The surface of the target that the binder covers is a stretch of helices, mostly charged and polar, with a few greasy side chains set among acids and lysines. The target is a WXG100 family type VII secretion protein from Ilumatobacter, possibly one domain of a longer chain. The binder is a nanobody, numbered here sequentially along the chain rather than by an antibody scheme. The structures and the binding effects below were all computed, not measured, so each effect is a prediction.

Target sequence: MSGTHAVTPDELASLGGTLKAQIEAVNTIITSVDNPLGSIAWTGPAKEKFTQEWSGNFKSALVKLNEAFEVAGTDCERRAEGARIALG

Starting nanobody sequence: QVQLVESGGGSVQAGGSLRLSCAASGNISSIKTMGWFRQGPGKEREGVASIIPPVNYPYYTDSVKGRFTISQDNAKNTIYLQMNSLKPEDTAMYFCAGALRLRSEVSDESDYAYWGRGTQVTVSS

This is the structural model for those sequences.
């Protein structure tokens, strides 16, 4: 690499942990909408439209983002462990 | 260590309904996705439905959409599969499975680390 800095195993593991930590934040976003949506007395076409967009589009996208965070975070941790073994 | 125990299987005529249960015990915090699989006579095991428990996010294969509903009771560490409008093609051994990774769709069975012994569902015409 012609670059200035190669990532260390510790930096890569830390990025992995940071990516996985986002999963709880995203879950909180999901529940912060799900909970009031289920408890408020809101009816009618506007509520139906919002609920369809939330459940069908927005929530599913957030769940897929969490899957990506978990995959990327785990990959970072695996690569960090492999680099530690090679350096040892 | 995780143990998964299915119940609720049985025989029913076409058009009928059954509800399967899967109780999880042990180190269940490690499970990120729960799923139902089935294996019919002479067929490979196939995914049916999955759920991501913290956000109650379900997924269904096309063959069961609109007829089956996966749900959960977090207080009992149990997931359910409500099967309505059953067809003879739904006859299979149904397995509960747990994955250690987040998956938004019922995926390859190789993603699932823990498996129950299965419960038989038989749908007669």
């Amino acid at each position: 690499m012609s670059g200035t800095h190669a990532v260390t195993p510790d930096e890569l593991a830390s990025l992995g942990g940071t990516l996985k930590a986002q999963i709880e934040a995203v879950n909180t976003i999901i529940t912060s909408v799900d909970n009031p949506l289920g408890s408020i007395a809101w009816t009618g076409p506007a509520k139906e439209k919002f609920t369809q967009e939330w459940s069908g589009n927005f929530k599913s996208a957030l769940v897929k983002l969490n899957e990506a965070f978990e995959v990327a975070g785990t990959d970072c941790e695996r690569r960090a462990e492999g680099a530690r073994i090679a350096l040892g | 260590q995780v143990q998964l125990v299915e119940s609720g299987g049985g025989s029913v005529q076409a058009g009928g309904s059954l509800r399967l249960s899967c109780a999880a015990s042990g180190n269940i915090s490690s499970i990120k996705t729960m799923g139902w699989f089935r294996q019919g006579p002479g067929k490979e095991r196939e995914g049916v439905a999955s759920i991501i428990p913290p956000v109650n996010y379900p997924y269904y294969t096309d063959s069961v959409k609109g007829r089956f509903t996966i749900s959960q009771d977090n207080a009992k560490n149990t997931i359910y599969l409500q099967m309505n409008s059953l067809k003879p093609e739904d006859t299979a051994m149904y397995f509960c499975a747990g994955a250690l990774r987040l998956r938004s769709e019922v995926s390859d069975e190789s993603d699932y680390a823990y498996w129950g012994r299965g419960t038989q569902v038989t749908v007669s015409s």

In the starting model, two binder loops carried the interface. In CDR2, V55 lay against target N27 and I30, and its backbone hydrogen-bonded to target K59, while Y57 covered target K59, S60 and V63. In CDR3, R101 rested on target E70 and T74, near the like-charged target R78. L102 sat among target I23, N66 and E70, R103 formed a salt bridge with target E70, S104 hydrogen-bonded to target E67 through both side chain and backbone, and E105 paired with target K64. At each step, mutations were made in the best design so far, called the parent sequence, and were kept only if the prediction improved.

Step 1 combined Y57->F in CDR2 with L102->V in CDR3. The modelled interaction became far weaker, and the parent sequence was unchanged. Y57 had covered target K59, S60 and V63, and L102 had touched target I23, N66 and E70. Neither new side chain was placed reliably. Valine is shorter than leucine and may have filled the space near I23 less well, but the two mutations cannot be separated.

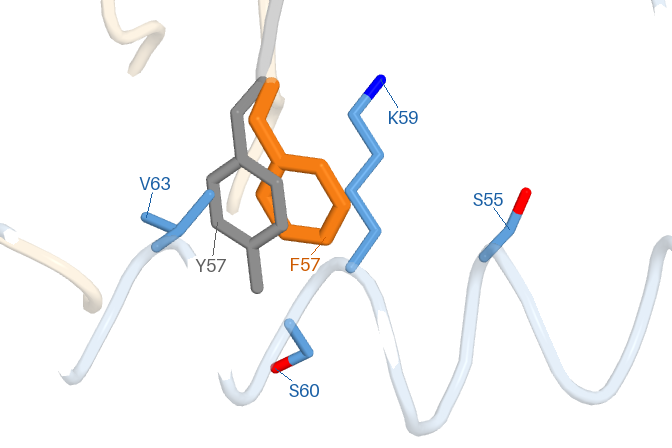
Y57->F near target S55, K59, S60 and V63, with the old side chain in gray, the new one in orange and the target's residues in blue. These views use one predicted model apiece and draw its polar contacts as dashes; only those that persist from model to model count as bonds in the text.

Step 2 paired R101->H with S104->F, both in CDR3. The pair was predicted to be strongly harmful and was dropped. S104 had given two hydrogen bonds to target E67, and R101 had lain on target E70 and T74. The model offered no dependable position for the replacements. Phenylalanine has no hydroxyl, so losing the side-chain bond to E67 is a plausible contributor.

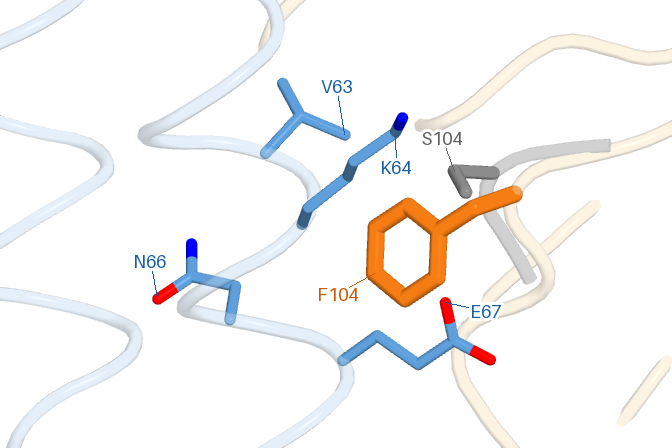
S104->F near target V63, K64, N66 and E67.

Step 3 changed the same two positions, with R101->G and S104->L. The modelled interaction got weaker, and the parent sequence stayed in place. The new contacts were again unresolved. Glycine has no side chain to rest on target E70 and T74, and leucine cannot replace serine's side-chain hydrogen bond to target E67; these losses probably mattered, in unknown proportion.

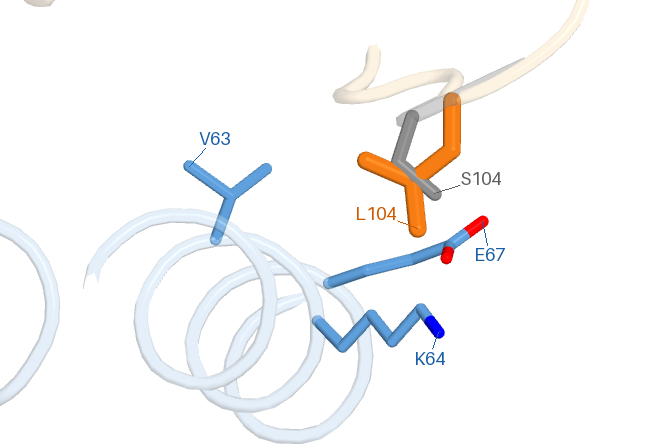
S104->L near target V63, K64 and E67.

Step 4 introduced R101->D and L102->K. Together they made the modelled interaction far weaker, so neither was carried forward. The parent's arginine had lain against target E70, and its leucine against target I23, N66 and E70. With no trustworthy placement of the new residues, the likeliest inference is that an aspartate at 101 was repelled by the acidic E70.

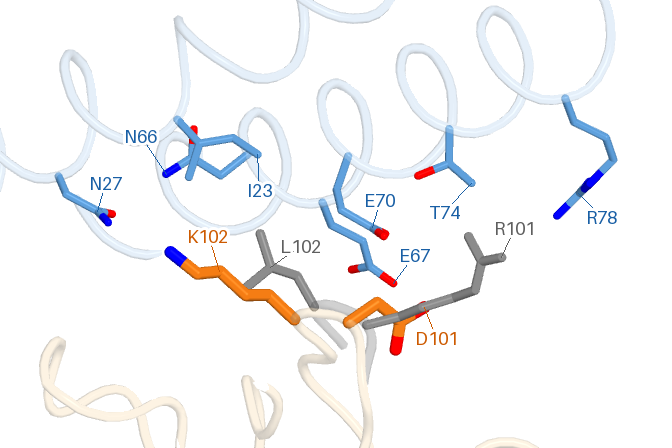
R101->D and L102->K laid onto the earlier design's pose, near target I23, N27, N66, E67, E70, T74 and R78.

Step 5 joined V55->H in CDR2 to L102->K in CDR3. A large predicted loss followed, and the parent sequence was retained. V55 had met target N27 and I30, with a backbone hydrogen bond to target K59, while L102 had touched I23, N66 and E70 on the target. The new arrangement was not resolved. Both mutations replaced a greasy side chain with a more polar one, which may suit target I30 and I23 poorly.

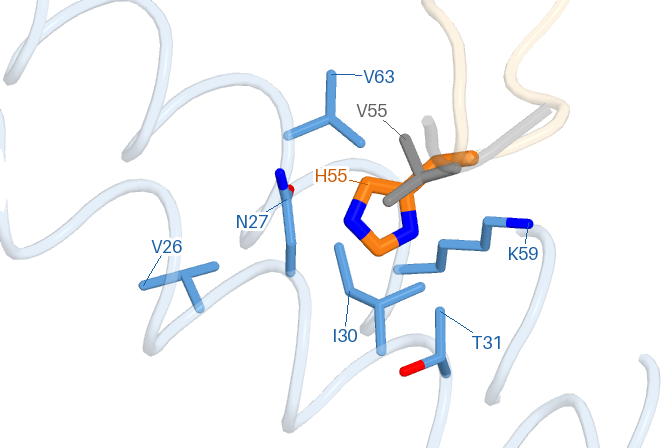
V55->H laid onto the earlier design's pose, near target V26, N27, I30, T31, K59 and V63.

Step 6 made N56->D and Y59->R, both in CDR2. The modelled interaction got stronger, and this design became the parent sequence. N56 had only grazed target K59; D56 now hydrogen-bonded to K59 through its backbone. Y59 had no lasting contact, and R59 merely brushed target S60. Elsewhere, binder I52 settled against target V63, while V55 lost its backbone bond to K59 and L102 its contact with I23. An acid beside a lysine is favorable in charge, which may have helped, though the pair was never split.

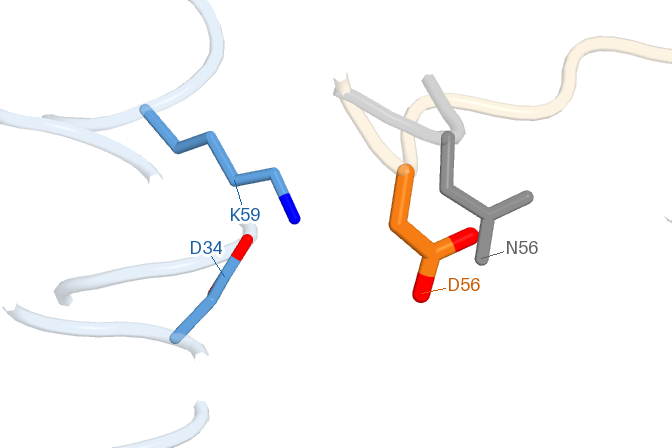
N56->D near target D34 and K59.

Step 7 combined D56->G with L102->A. It was predicted to be very harmful, and the parent sequence did not change. D56 had bonded to target K59 through its backbone, and L102 had lain against target N66, E67 and E70. No clear picture of the new contacts emerged. Alanine's small side chain would be expected to cover less of that patch, and glycine also removed the acid near K59.

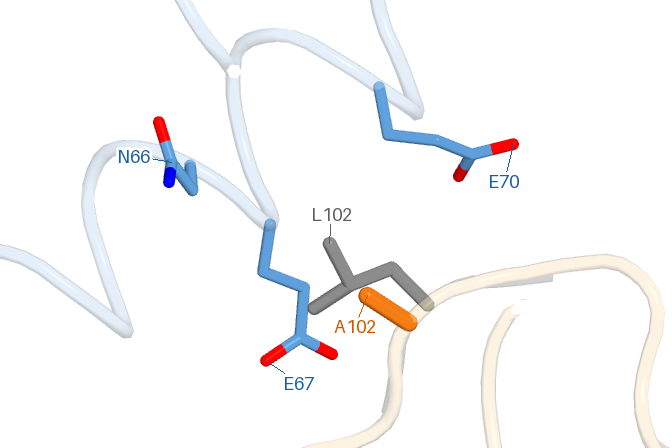
L102->A laid onto the earlier design's pose, near target N66, E67 and E70.

Step 8 brought in I52->R in CDR2 and S104->I in CDR3. The modelled interaction became weaker, and both were discarded. R52 kept the contact with target V63 and added a salt bridge with target E67. I104, however, had no stable contact, where S104 had hydrogen-bonded to target K64 and E67. The whole pose moved: L102 regained target I23, but R101 lost its salt bridge with target E70 and its contact with T74. The new salt bridge apparently did not repay those polar losses.

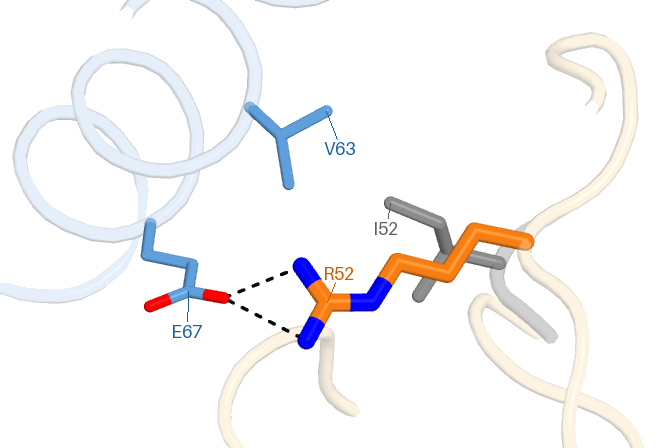
I52->R near target V63 and E67.

Step 9 tested R59->P and R101->V. The result was a weaker modelled interaction, and the parent sequence held. P59 made no steady contact, but R59 had only skimmed target S60. At 101, a salt bridge with target E70 and contact with T74 shrank to a light touch on E70. Y57 gained a hydrogen bond to target S60, and L102 a backbone one to E70, while I52 left V63 and Y57 left K59. Uncharged valine cannot pair with E70, a likely part of the loss.

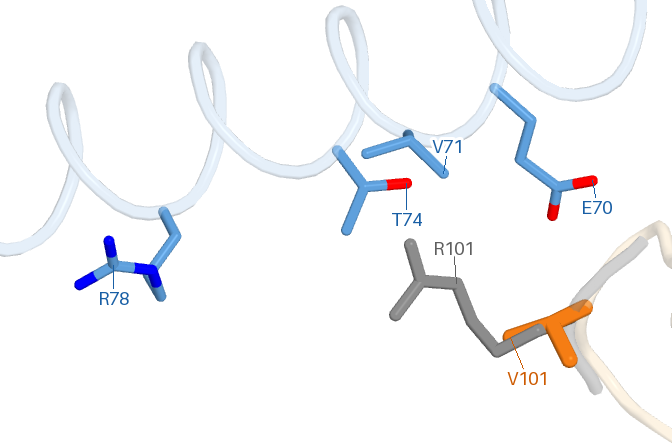
R101->V near target E70, V71, T74 and R78.

Step 10 placed V55->P alongside L102->D. The modelled interaction weakened greatly, and the mutations were not kept. V55 had rested on target N27 and I30, and L102 on target N66, E67 and E70. The replacements had no reliable pose. Aspartate beside two target glutamates probably met repulsion, although the proline may also have contributed.

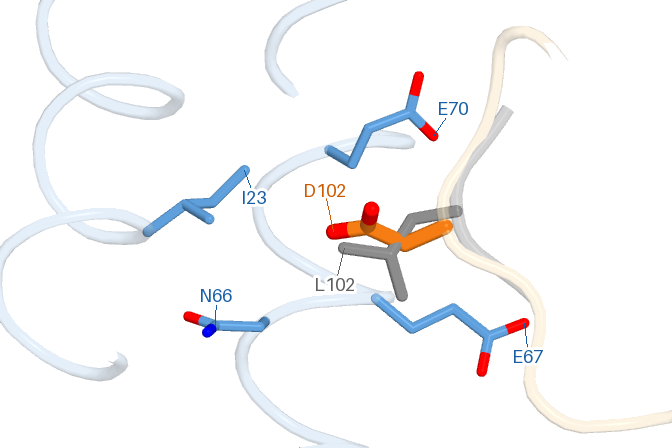
L102->D laid onto the earlier design's pose, near target I23, N66, E67 and E70.

Step 11 changed D56->V and R103->E. This pair was also predicted to be strongly harmful, leaving the parent sequence as it was. D56 had held target K59 by a backbone hydrogen bond, and R103 had made slight contact with target E67 and E70. The new contacts stayed undefined. A glutamate at 103 would put negative charge near those two acids, a probable penalty.

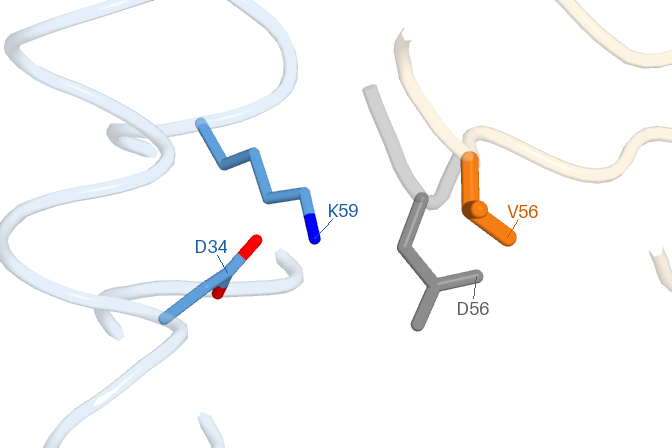
D56->V laid onto the earlier design's pose, near target D34 and K59.

Step 12 consisted of R101->Y and S104->N. The modelled interaction became much weaker, and the parent sequence remained. R101 had been salt-bridged to target E70, and S104 hydrogen-bonded to target K64 and E67. Neither replacement was positioned with confidence. Tyrosine is neutral and could not keep the salt bridge; asparagine is polar, so lost polarity would not explain its share.

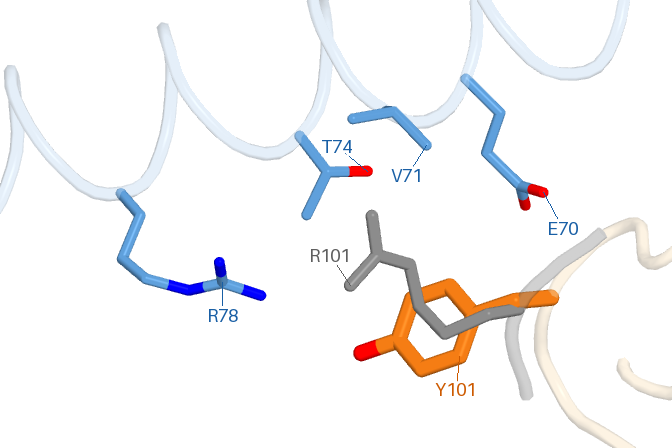
R101->Y near target E70, V71, T74 and R78.

Step 13 carried P54->K and Y57->W, both in CDR2. The modelled interaction became far stronger, and this design became the new parent sequence. P54 had scarcely met target N27, whereas K54 formed a salt bridge with target E24. W57 kept the tyrosine's contacts with target K59, S60 and V63. Binder K32 in CDR1 also gained a salt bridge with target E70, V55 recovered its backbone bond to K59, and L102 returned to I23; I52 lost V63, and R101 its salt bridge with E70. The opposite charges of K54 and E24 offer a plausible reason, but the tryptophan's share is unknown.

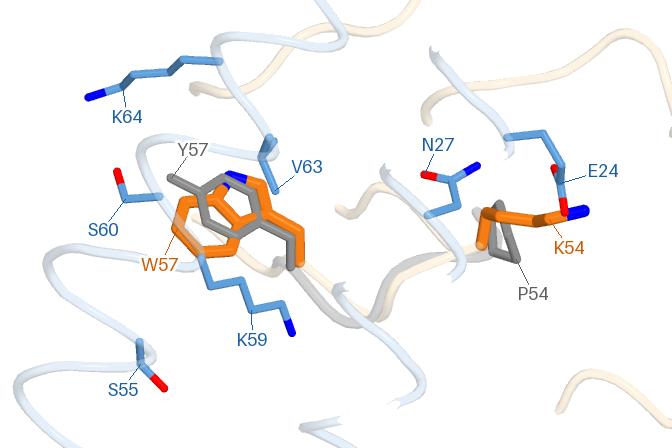
P54->K and Y57->W near target E24, N27, S55, K59, S60, V63 and K64.

Step 14 put R59->D together with R103->S. The modelled interaction was much weaker, and the parent sequence stood. R59 had lightly touched target S55 and S60, and R103 target E67. With the new side chains unresolved, such slight contacts do not explain so large a drop.

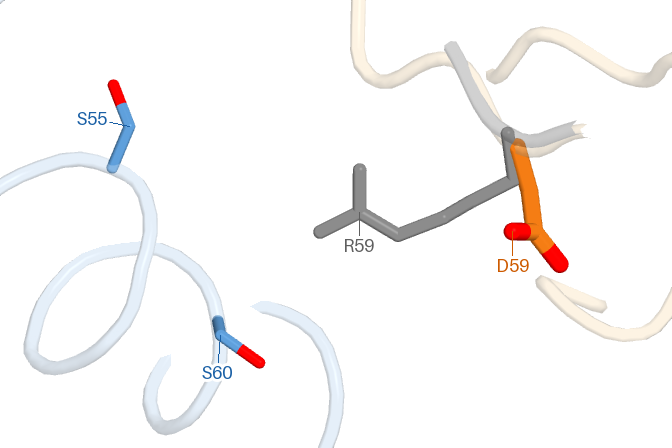
R59->D laid onto the earlier design's pose, near target S55 and S60.

Step 15 exchanged K32->R and R103->K. The change was predicted to be harmless, with essentially no difference, and the parent sequence was kept. R32 preserved the salt bridge with target E70, and K103 still just reached target E67. Each mutation retained its positive charge, which fits the flat result.

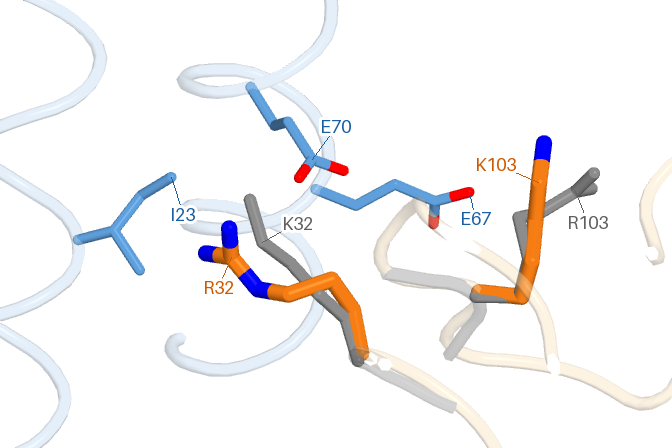
K32->R and R103->K near target I23, E67 and E70.

Step 16 made W57->Y and S104->I. The modelled interaction got far weaker, and neither mutation was carried on. Y57 kept the same contacts with target K59, S60 and V63. I104 lay against target V63, K64 and E67 but lost both hydrogen bonds to E67, and L102 no longer touched E67. Isoleucine's side chain cannot hydrogen-bond, a likely cost, though the loss of tryptophan may have added to it.

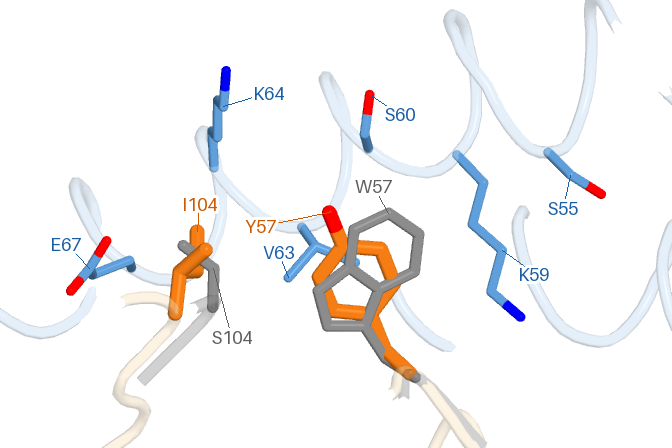
W57->Y and S104->I near target S55, K59, S60, V63, K64 and E67.

Step 17 combined K54->P with S104->T. It was predicted to be very harmful, and the parent sequence was not replaced. P54 lay on target N27 but gave up the salt bridge with E24. T104 kept a side-chain hydrogen bond to target E67 and touched V63, yet the backbone bond was gone. R101 regained its salt bridge with E70 and I52 its contact with V63, while K32 lost E70, V55 its bond to K59, and L102 its contact with I23. Losing the charge pair with E24 probably contributed.

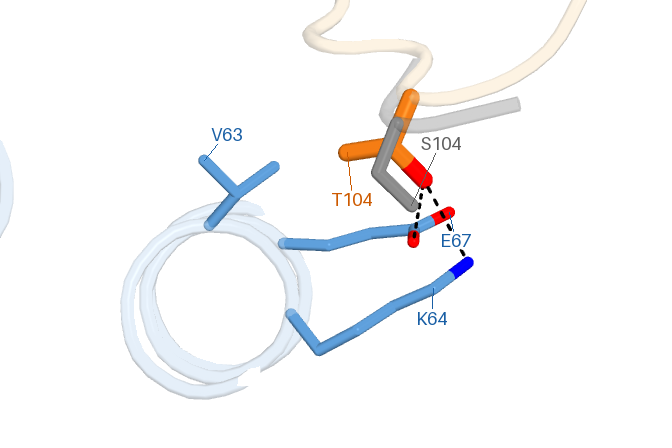
S104->T near target V63, K64 and E67.

The best design overall was the one from step 13, predicted to bind far more strongly than the starting nanobody, with a moderately confident interface. It differs from the start by P54->K, N56->D, Y57->W and Y59->R.

Final nanobody sequence: QVQLVESGGGSVQAGGSLRLSCAASGNISSIKTMGWFRQGPGKEREGVASIIPKVDWPRYTDSVKGRFTISQDNAKNTIYLQMNSLKPEDTAMYFCAGALRLRSEVSDESDYAYWGRGTQVTVSS

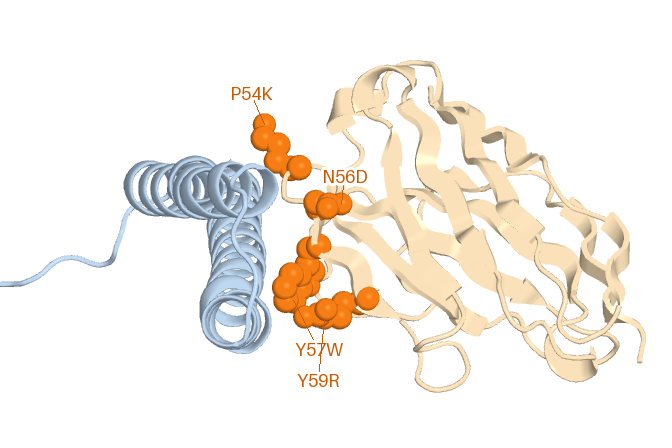
The whole final complex, with the target in pale blue, the binder in pale orange and the side chains that differ from the start as orange spheres.

Every step changed two residues, so the predictions favor the following without proving any single position. This target wants positive charge facing its acids: a lysine at 54 for E24, and a lysine or arginine at 32 for E70. Position 101 favors arginine beside E70 and T74, since histidine, glycine, aspartate, valine and tyrosine all appeared in weaker designs. Position 102 favors leucine among I23, N66, E67 and E70; smaller or charged replacements are best avoided. At 104, serine, bonded to E67, outlasted greasy residues, asparagine and even threonine. Position 55 favors valine against N27 and I30 over histidine or proline. At 57, a broad aromatic suits K59, S60 and V63, with tryptophan in the best design. Aspartate at 56 is favored near K59 over glycine or valine. Arginine at 59 and a positive residue at 103 also look safest, though their light contacts explain little. Above all, the predictions advise against adding acids near E67 and E70, or giving up the polar contacts with E67.